A minibinder against a carrier domain-containing protein

The target was a carrier domain-containing protein, or possibly one domain of it. Its site was largely helical, a patch of nonpolar side chains bordered by polar and charged ones. The binder, a minibinder of 93 residues, faced it with four strands.

Target sequence: MSDILKKLQPIFQDIFEDDELLITAESNAATVEDWDSLAHITLIFAIEQEFEIKFALGELEAMKNVGDMVELMQTKLSE

Starting binder sequence: SYQAVLDDLRARAEAIPEVRDHIEVGIFVMDDKPVFILRVRPEDEGLTFMVALTKDGRLVLLEAKPLSEANERIADRVRDAAYEARDAWLAQQ

Modelled complex:
Amino acid sequence: MSDILKKLQPIFQDIFEDDELLITAESNAATVEDWDSLAHITLIFAIEQEFEIKFALGELEAMKNVGDMVELMQTKLSE
Amino acid sequence: SYQAVLDDLRARAEAIPEVRDHIEVGIFVMDDKPVFILRVRPEDEGLTFMVALTKDGRLVLLEAKPLSEANERIADRVRDAAYEARDAWLAQQ
Repeated sequence: MSDILKKLQPIFQDIFEDDELLITAESNAATVEDWDSLAHITLIFAIEQEFEIKFALGELEAMKNVGDMVELMQTKLSE
Repeated sequence: SYQAVLDDLRARAEAIPEVRDHIEVGIFVMDDKPVFILRVRPEDEGLTFMVALTKDGRLVLLEAKPLSEANERIADRVRDAAYEARDAWLAQQ
């Protein structure tokens, strides 16, 4: 579980087409180029499939950065 | 209005018997830019597909891999319903 952020790296790199992209807990739509609404939805769908978890629509809007995303993922994976 | 778009999208999706009880319709707003979302989650594990429609009329269908032939037909019908909702909404702009 401590490695969720590591597992997210290739997903982000694929979605944003940047093999050198490095995501931190502080990464968000302002710090990652081209992270718009559709990219966000595409990213969430990929995460749901890879980790076999489900985000509620309200939870998608509440994520302010990758740190929030990781925390929510940890909660869902513990269920 | 955003609610009218959501209502129309839901009504069109509910006309598809195979997904009627498995849909979720909502809105996602990021940086004041709304995206209208139709999710279809059959009772199997994981998401099967999701449609995102932007205010400016862009539409994306996201599909779980691999899709069975039956799920591909259902995804096509959902895609058609979303395009119809988009066209109706764009005609009002």

All structures and outcomes described here were computed, and none was tested by experiment. Each variant was made by mutating the best design so far and replaced it only if predicted to be better.

The first variant combined L47Y and E63K. Leu47, in a loop, had no steady contact, and Glu63, on the fourth strand, grazed target Phe45. The pair was predicted to be harmless. Neither new side chain added a contact, although binder Val29 gained a backbone hydrogen bond to target Glu61.

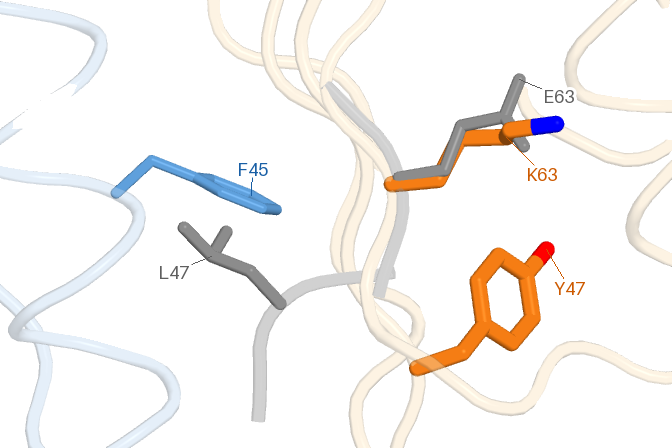
L47Y and E63K near target Phe45, with old side chains in gray, new ones in orange and the target in blue. These views use one predicted model apiece and draw its polar contacts as dashes; the text counts only contacts that most of the models share.

Next came V29S, I37V and E63V. Ile37, on the second strand, rested on target Ile41, while Val29 and Glu63 brushed target Glu61 and Phe45, respectively. Computed binding stayed about level. Val37 touched target Ile41 and Leu57, so a smaller nonpolar residue apparently sufficed.

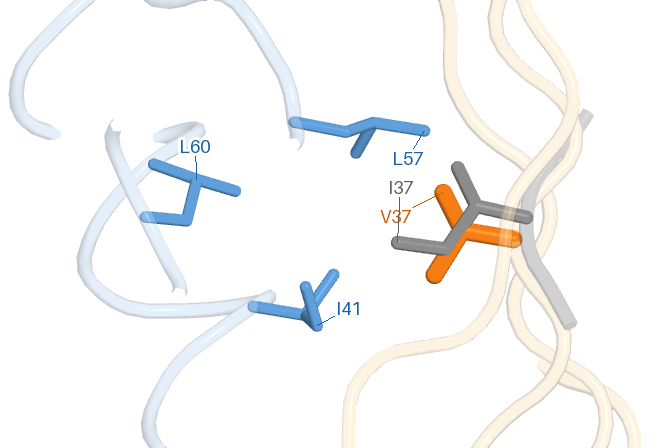
I37V with target Ile41, Leu57 and Leu60.

E24V, V35M and R39M altered the first two strands. Glu24 had touched target Leu57, and Val35 target Ser37. Arg39 had formed a salt bridge with target Glu48, hydrogen-bonded to the backbone of target Phe55 and lain against target Leu57. The variant was predicted to be severely damaging and could not be placed reliably. Losing the arginine's polar bonds, which methionine cannot replace, was one plausible cause.

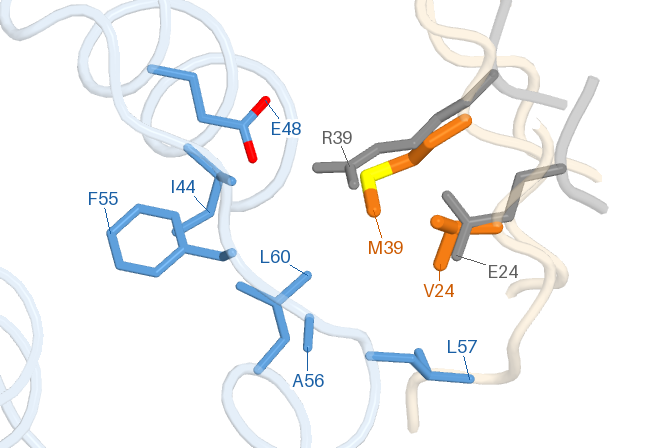
R39M and E24V with target Glu48, Phe55 and Leu57.

Another variant carried M30D, I37T and A64G. Met30, on the first strand, had nestled among target Trp35, Asp36, Ser37 and His40; Ile37 met target Ile41, and the loop residue Ala64 met target Gln49. Computed binding went down, and the pose became uncertain. Two nonpolar side chains had turned polar, and Asp30 may have repelled target Asp36.

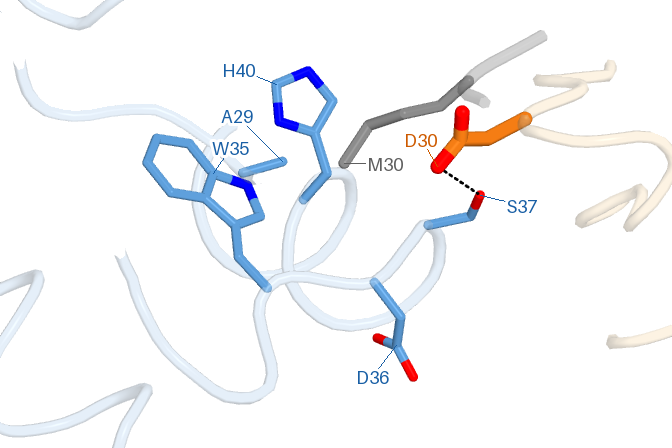
M30D with target Trp35, Asp36, Ser37 and His40.

F28M, G46S and A52D followed. Phe28, on the first strand, had spanned target Ser37, His40, Ile41, Leu60 and Glu61. Gly46, in a loop, had no steady partner, and Ala52, on the third strand, skimmed target Leu38. The combination was computed to be unfavorable, with no dependable pose. The cost of burying Asp52 against a nonpolar surface may have contributed.

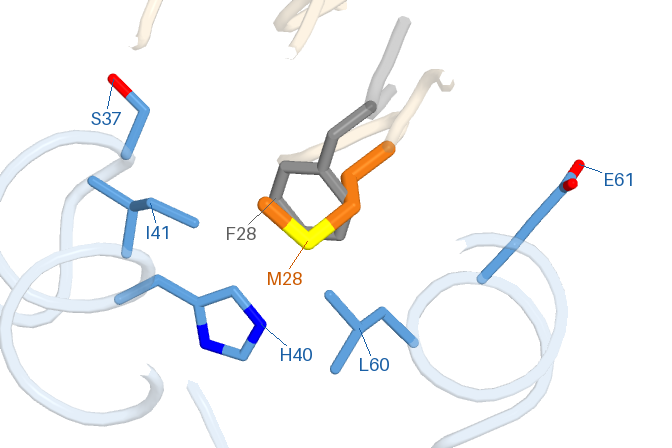
F28M with target His40, Ile41 and Leu60.

E24H, R39L and F49V replaced both residues resting on target Leu57, along with a third-strand phenylalanine that grazed target Phe45. Computed binding fell sharply, leaving the complex ill defined. Leucine could not reproduce the bonds from Arg39 to target Glu48 and Phe55, which probably explained part of the loss.

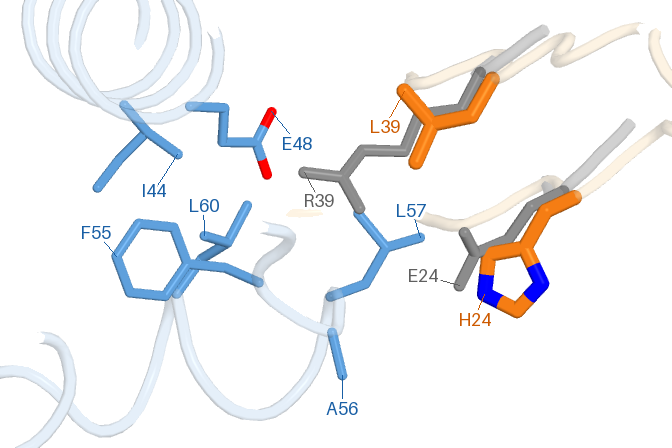
R39L and E24H with target Glu48, Phe55 and Leu57.

E63K, at the light contact with target Phe45, was then paired with A70S, at a second-helix position without steady contact. The two were predicted to be tolerated. Contacts did not change, suggesting that the charge at binder position 63 mattered little.

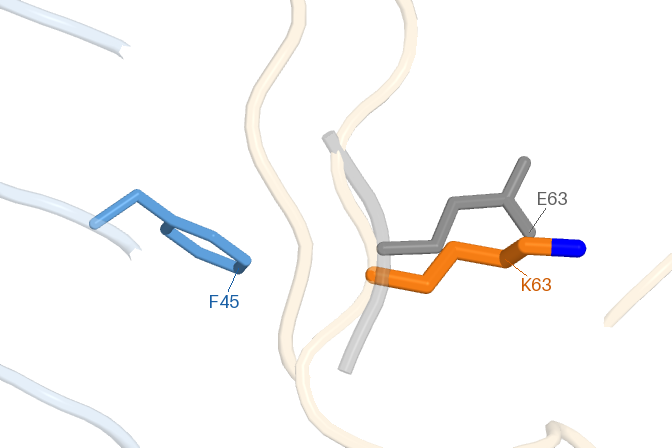
E63K beside target Phe45.

M30L, R39G and R58I changed the methionine beside target Trp35, the arginine paired with target Glu48, and a fourth-strand arginine that brushed target Leu38. By the model, this variant was far less likely to bind, and its position was unresolved. Glycine removed all the side-chain bonds of Arg39 and may have loosened the strand, though the other mutations could have shared the blame.

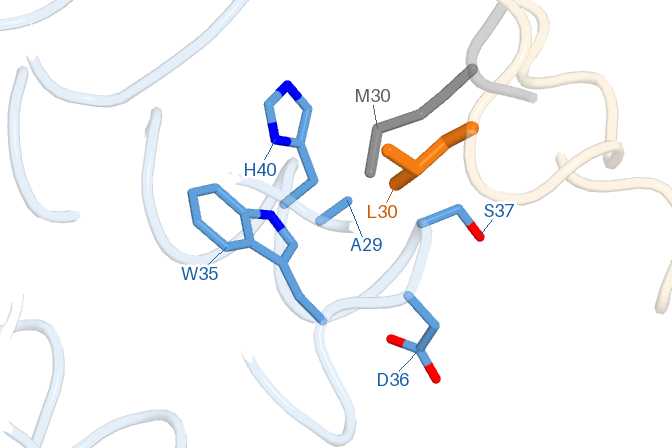
M30L with target Trp35, Asp36 and His40.

R41Y came with A70E and V78A, both at second-helix positions lacking steady contact. Arg41, in a loop, had formed a salt bridge with target Glu48 while lying against the like-charged target Lys54. Computed binding hardly moved. Tyr41 found no steady partner, and binder Arg39 lost its hydrogen bond to target Phe55 and neared target Lys54. Binder Arg58 gained a salt bridge with target Asp36, so gains and losses may have balanced.

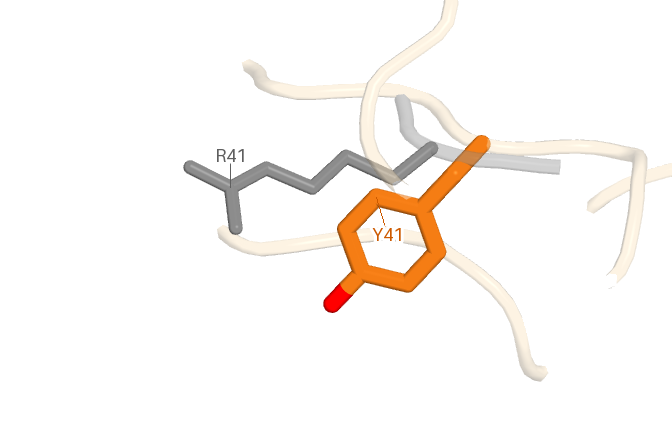
R41Y, with no target residue close enough to be drawn.

F28V and E63D shortened the aromatic residue lying across target His40 and Ile41 and the acid near target Phe45. The changes were predicted to be harmless. Val28 kept only target Ile41, and Asp63 remained marginal. The large ring was apparently dispensable despite its reach.

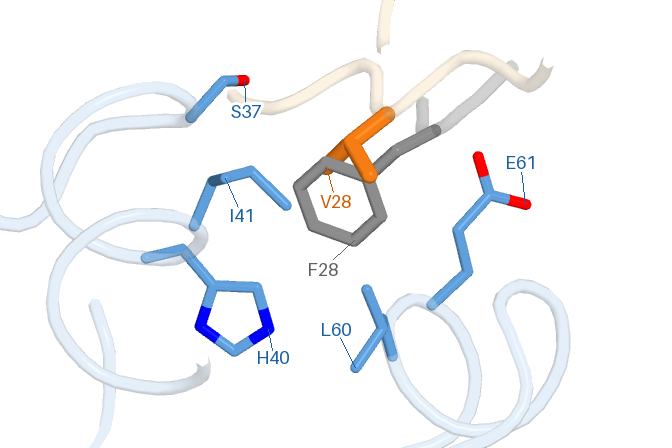
F28V with target His40, Ile41 and Leu60.

R41M and E63D altered the loop contact with target Glu48 and Lys54 and the faint one with target Phe45. The result was computed to be neutral. Met41 only grazed Lys54, and Asp63 still brushed Phe45. Relief of charge repulsion perhaps offset the lost salt bridge.

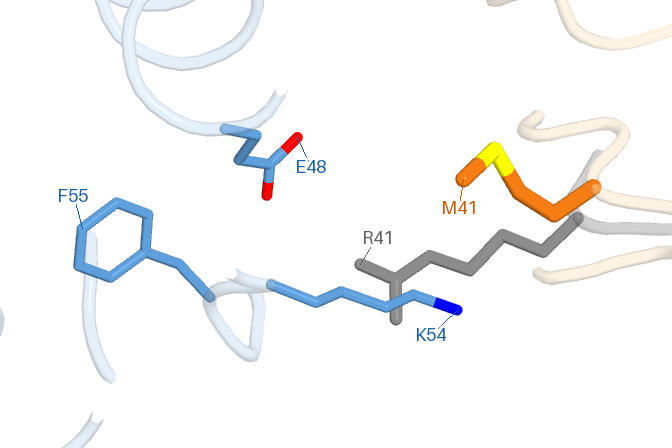
R41M with target Glu48, Lys54 and Phe55.

V25P and V35E replaced a first-strand valine that skimmed target Leu57 and a second-strand valine set against target Ser37. The pair was predicted to be harmful, and no trustworthy pose emerged. Proline may have disrupted the strand's hydrogen bonding, or glutamate may have been too long and charged for its space.

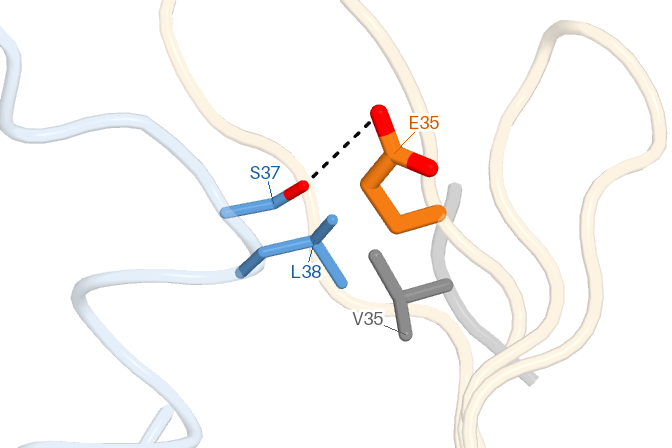
V35E with target Ser37 and Leu38.

In the variant with E24H and T54K, the old glutamate had touched target Leu57 and the old threonine, on the third strand, target Leu38. Binding became less likely, by the model, and the new contacts were uncertain. A long, charged lysine plausibly suited Leu38 poorly, but its effect was not isolated.

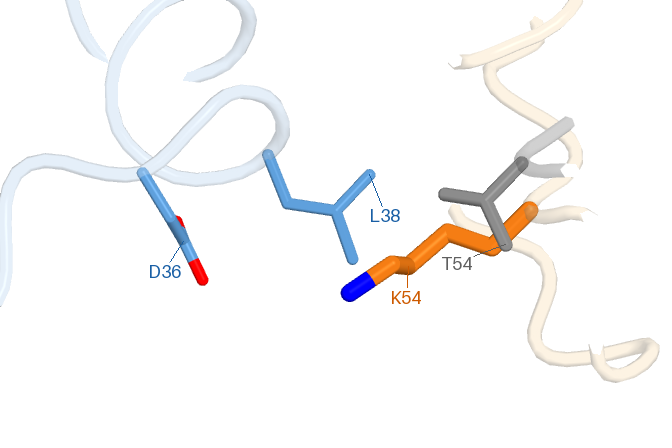
T54K with target Asp36 and Leu38.

F28L and L62F exchanged ring and branched side chains. Phe28 had reached from target Ser37 to Glu61, and Leu62, on the fourth strand, had rested on target Thr42 and Phe45. The exchange was computed to be favorable and gave the best design so far. Leu28 kept all the ring's partners except target Leu60, while Phe62 added target Ile41. A better fit around Ile41 could have come from either mutation.

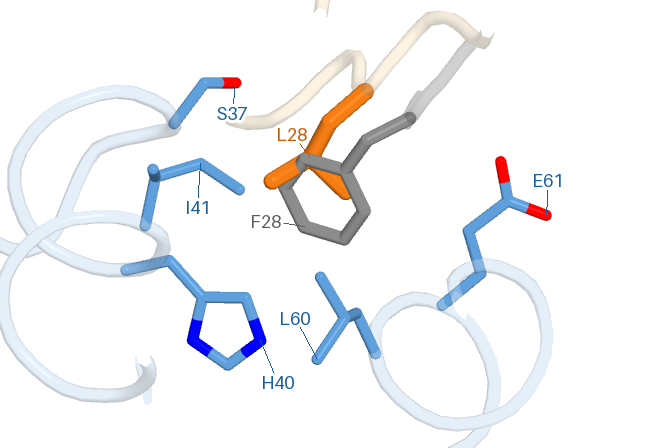
F28L with target Ser37, His40, Ile41, Leu60 and Glu61.

M30N, V35H and R39Y were made on that background. Met30 lay beside target Trp35 and now had a backbone hydrogen bond to target Ser37, Val35 met target Ser37 and Leu38, and Arg39 still held target Glu48. The set was predicted to be very harmful, without a credible pose. Loss of Arg39 was again a suspect, as were the polar replacements for two nonpolar residues.

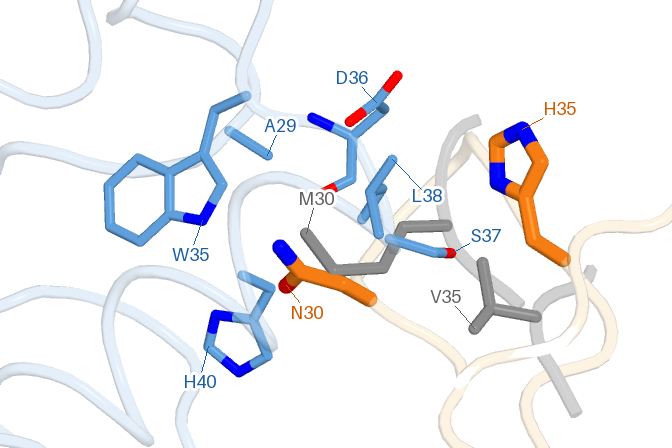
M30N and V35H with target Trp35, Ser37, Leu38 and His40.

V35A, F62L and E63P came next. Val35 had pressed on target Ser37 and Leu38, Phe62 had covered target Ile41, Thr42 and Phe45, and Glu63 had grazed Phe45. Computed binding went up greatly, and all three mutations were carried forward. Ala35 touched target Ser37, Leu38 and Ile41 only lightly, the restored Leu62 kept the ring's partners, and Pro63 stayed peripheral. Binder Ala52 settled on target Ile41, binder Thr54 met target Leu38, and binder Val29 gained a backbone hydrogen bond to target Glu61. Binder Met30 lost its hydrogen bond to target Ser37, and binder Met50 left target Ile41. The small alanine may have let the strands seat more closely, but no mutation could be credited alone.

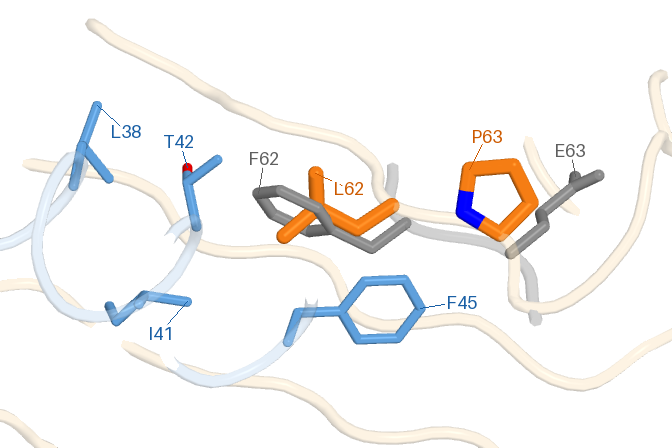
F62L and E63P with target Ile41, Thr42 and Phase45.

I27V, N71Q and V78A involved a first-strand residue that brushed target Glu61 and two second-helix residues without steady contact. They were predicted to be advantageous, and the variant became the best design so far. The new side chains added no contacts. Binder Arg41 regained a salt bridge with target Glu48, and binder Glu24 left target Leu57, but these shifts did not clearly explain the gain.

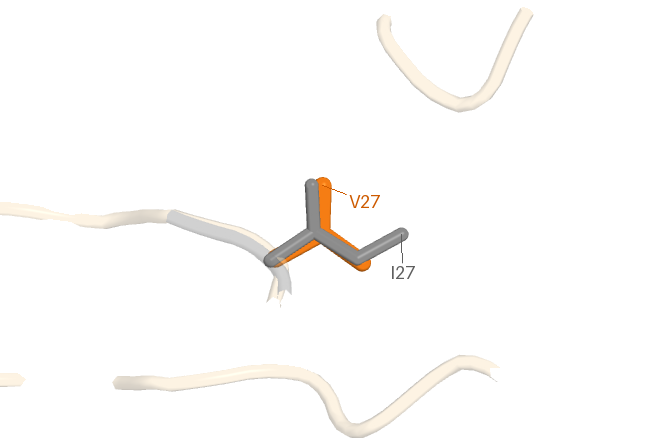
I27V, with no target residue close enough to be drawn.

L28E and R41K replaced the leucine lying on target Ser37, His40, Ile41, Leu60 and Glu61 and the loop arginine paired with target Glu48. The variant was computed to be strongly unfavorable and had no reliable placement. Since binder position 41 had accepted tyrosine and methionine, the likelier cause was Glu28, an acid facing nonpolar residues and the like-charged target Glu61.

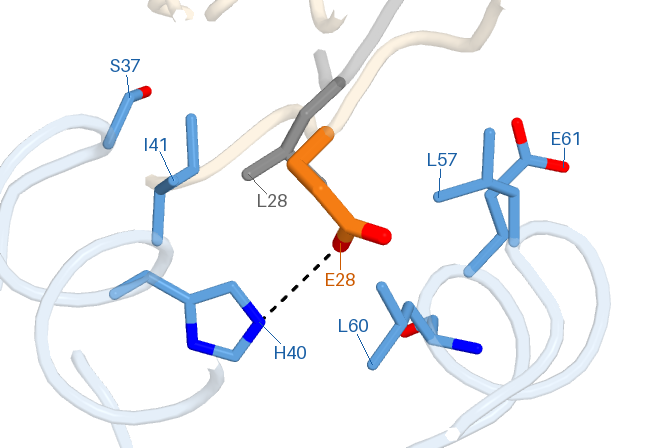
L28E with target Ile41, Leu57, Leu60 and Glu61.

A52F and V60L enlarged the third-strand alanine on target Ile41 and the fourth-strand valine on target Leu38. Computed binding dropped steeply. Phe52 reached target Ser37, Leu38 and Ile41, binder Leu60 kept Leu38, and binder Glu24 returned to target Leu57. However, binder Leu28 lost target Leu60, binder Val29 its hydrogen bond to target Glu61, and binder Arg58 its salt bridge with target Asp36. The added bulk probably wedged the surfaces apart.

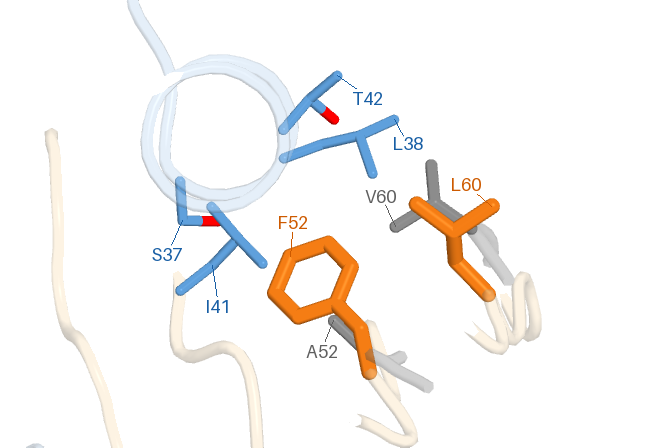
A52F and V60L with target Ser37, Leu38, Ile41 and Thr42.

The best design overall carried I27V, F28L, V35A, E63P, N71Q and V78A. Its interface was predicted with confidence, and by the model it was far more likely to bind than the starting design.

Final binder sequence: SYQAVLDDLRARAEAIPEVRDHIEVGVLVMDDKPAFILRVRPEDEGLTFMVALTKDGRLVLLPAKPLSEAQERIADRARDAAYEARDAWLAQQ

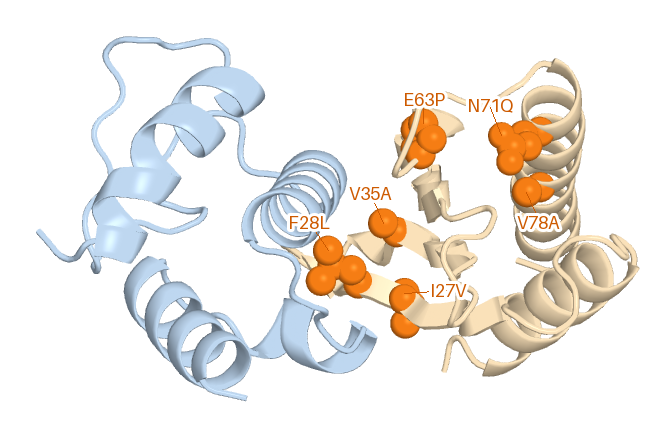
The final complex, with the target in pale blue, the binder in pale orange and side chains that differ from the start as orange spheres.

The predictions favored a binder face of small and medium, mostly nonpolar side chains over target Leu38, Ile41 and Phe45. Binder Leu28, Ile37, Met50, Ala52, Thr54, Val60 and Leu62 supplied it, with Met30 beside target Trp35 and His40 and a small alanine at position 35. Around this face, binder arginines met the target's acids, Arg39 and Arg41 at Glu48 and Arg58 at Asp36. Every variant lacking Arg39 fared far worse in the model, though each carried other mutations, whereas binder positions 41 and 63 accepted varied chemistry. On the same combined evidence, the predictions favored avoiding acids at binder positions 28, 30, 35 and 52, lysine at 54, proline at 25, and extra bulk at 35, 52 and 60, where the strands lay against the target's helix.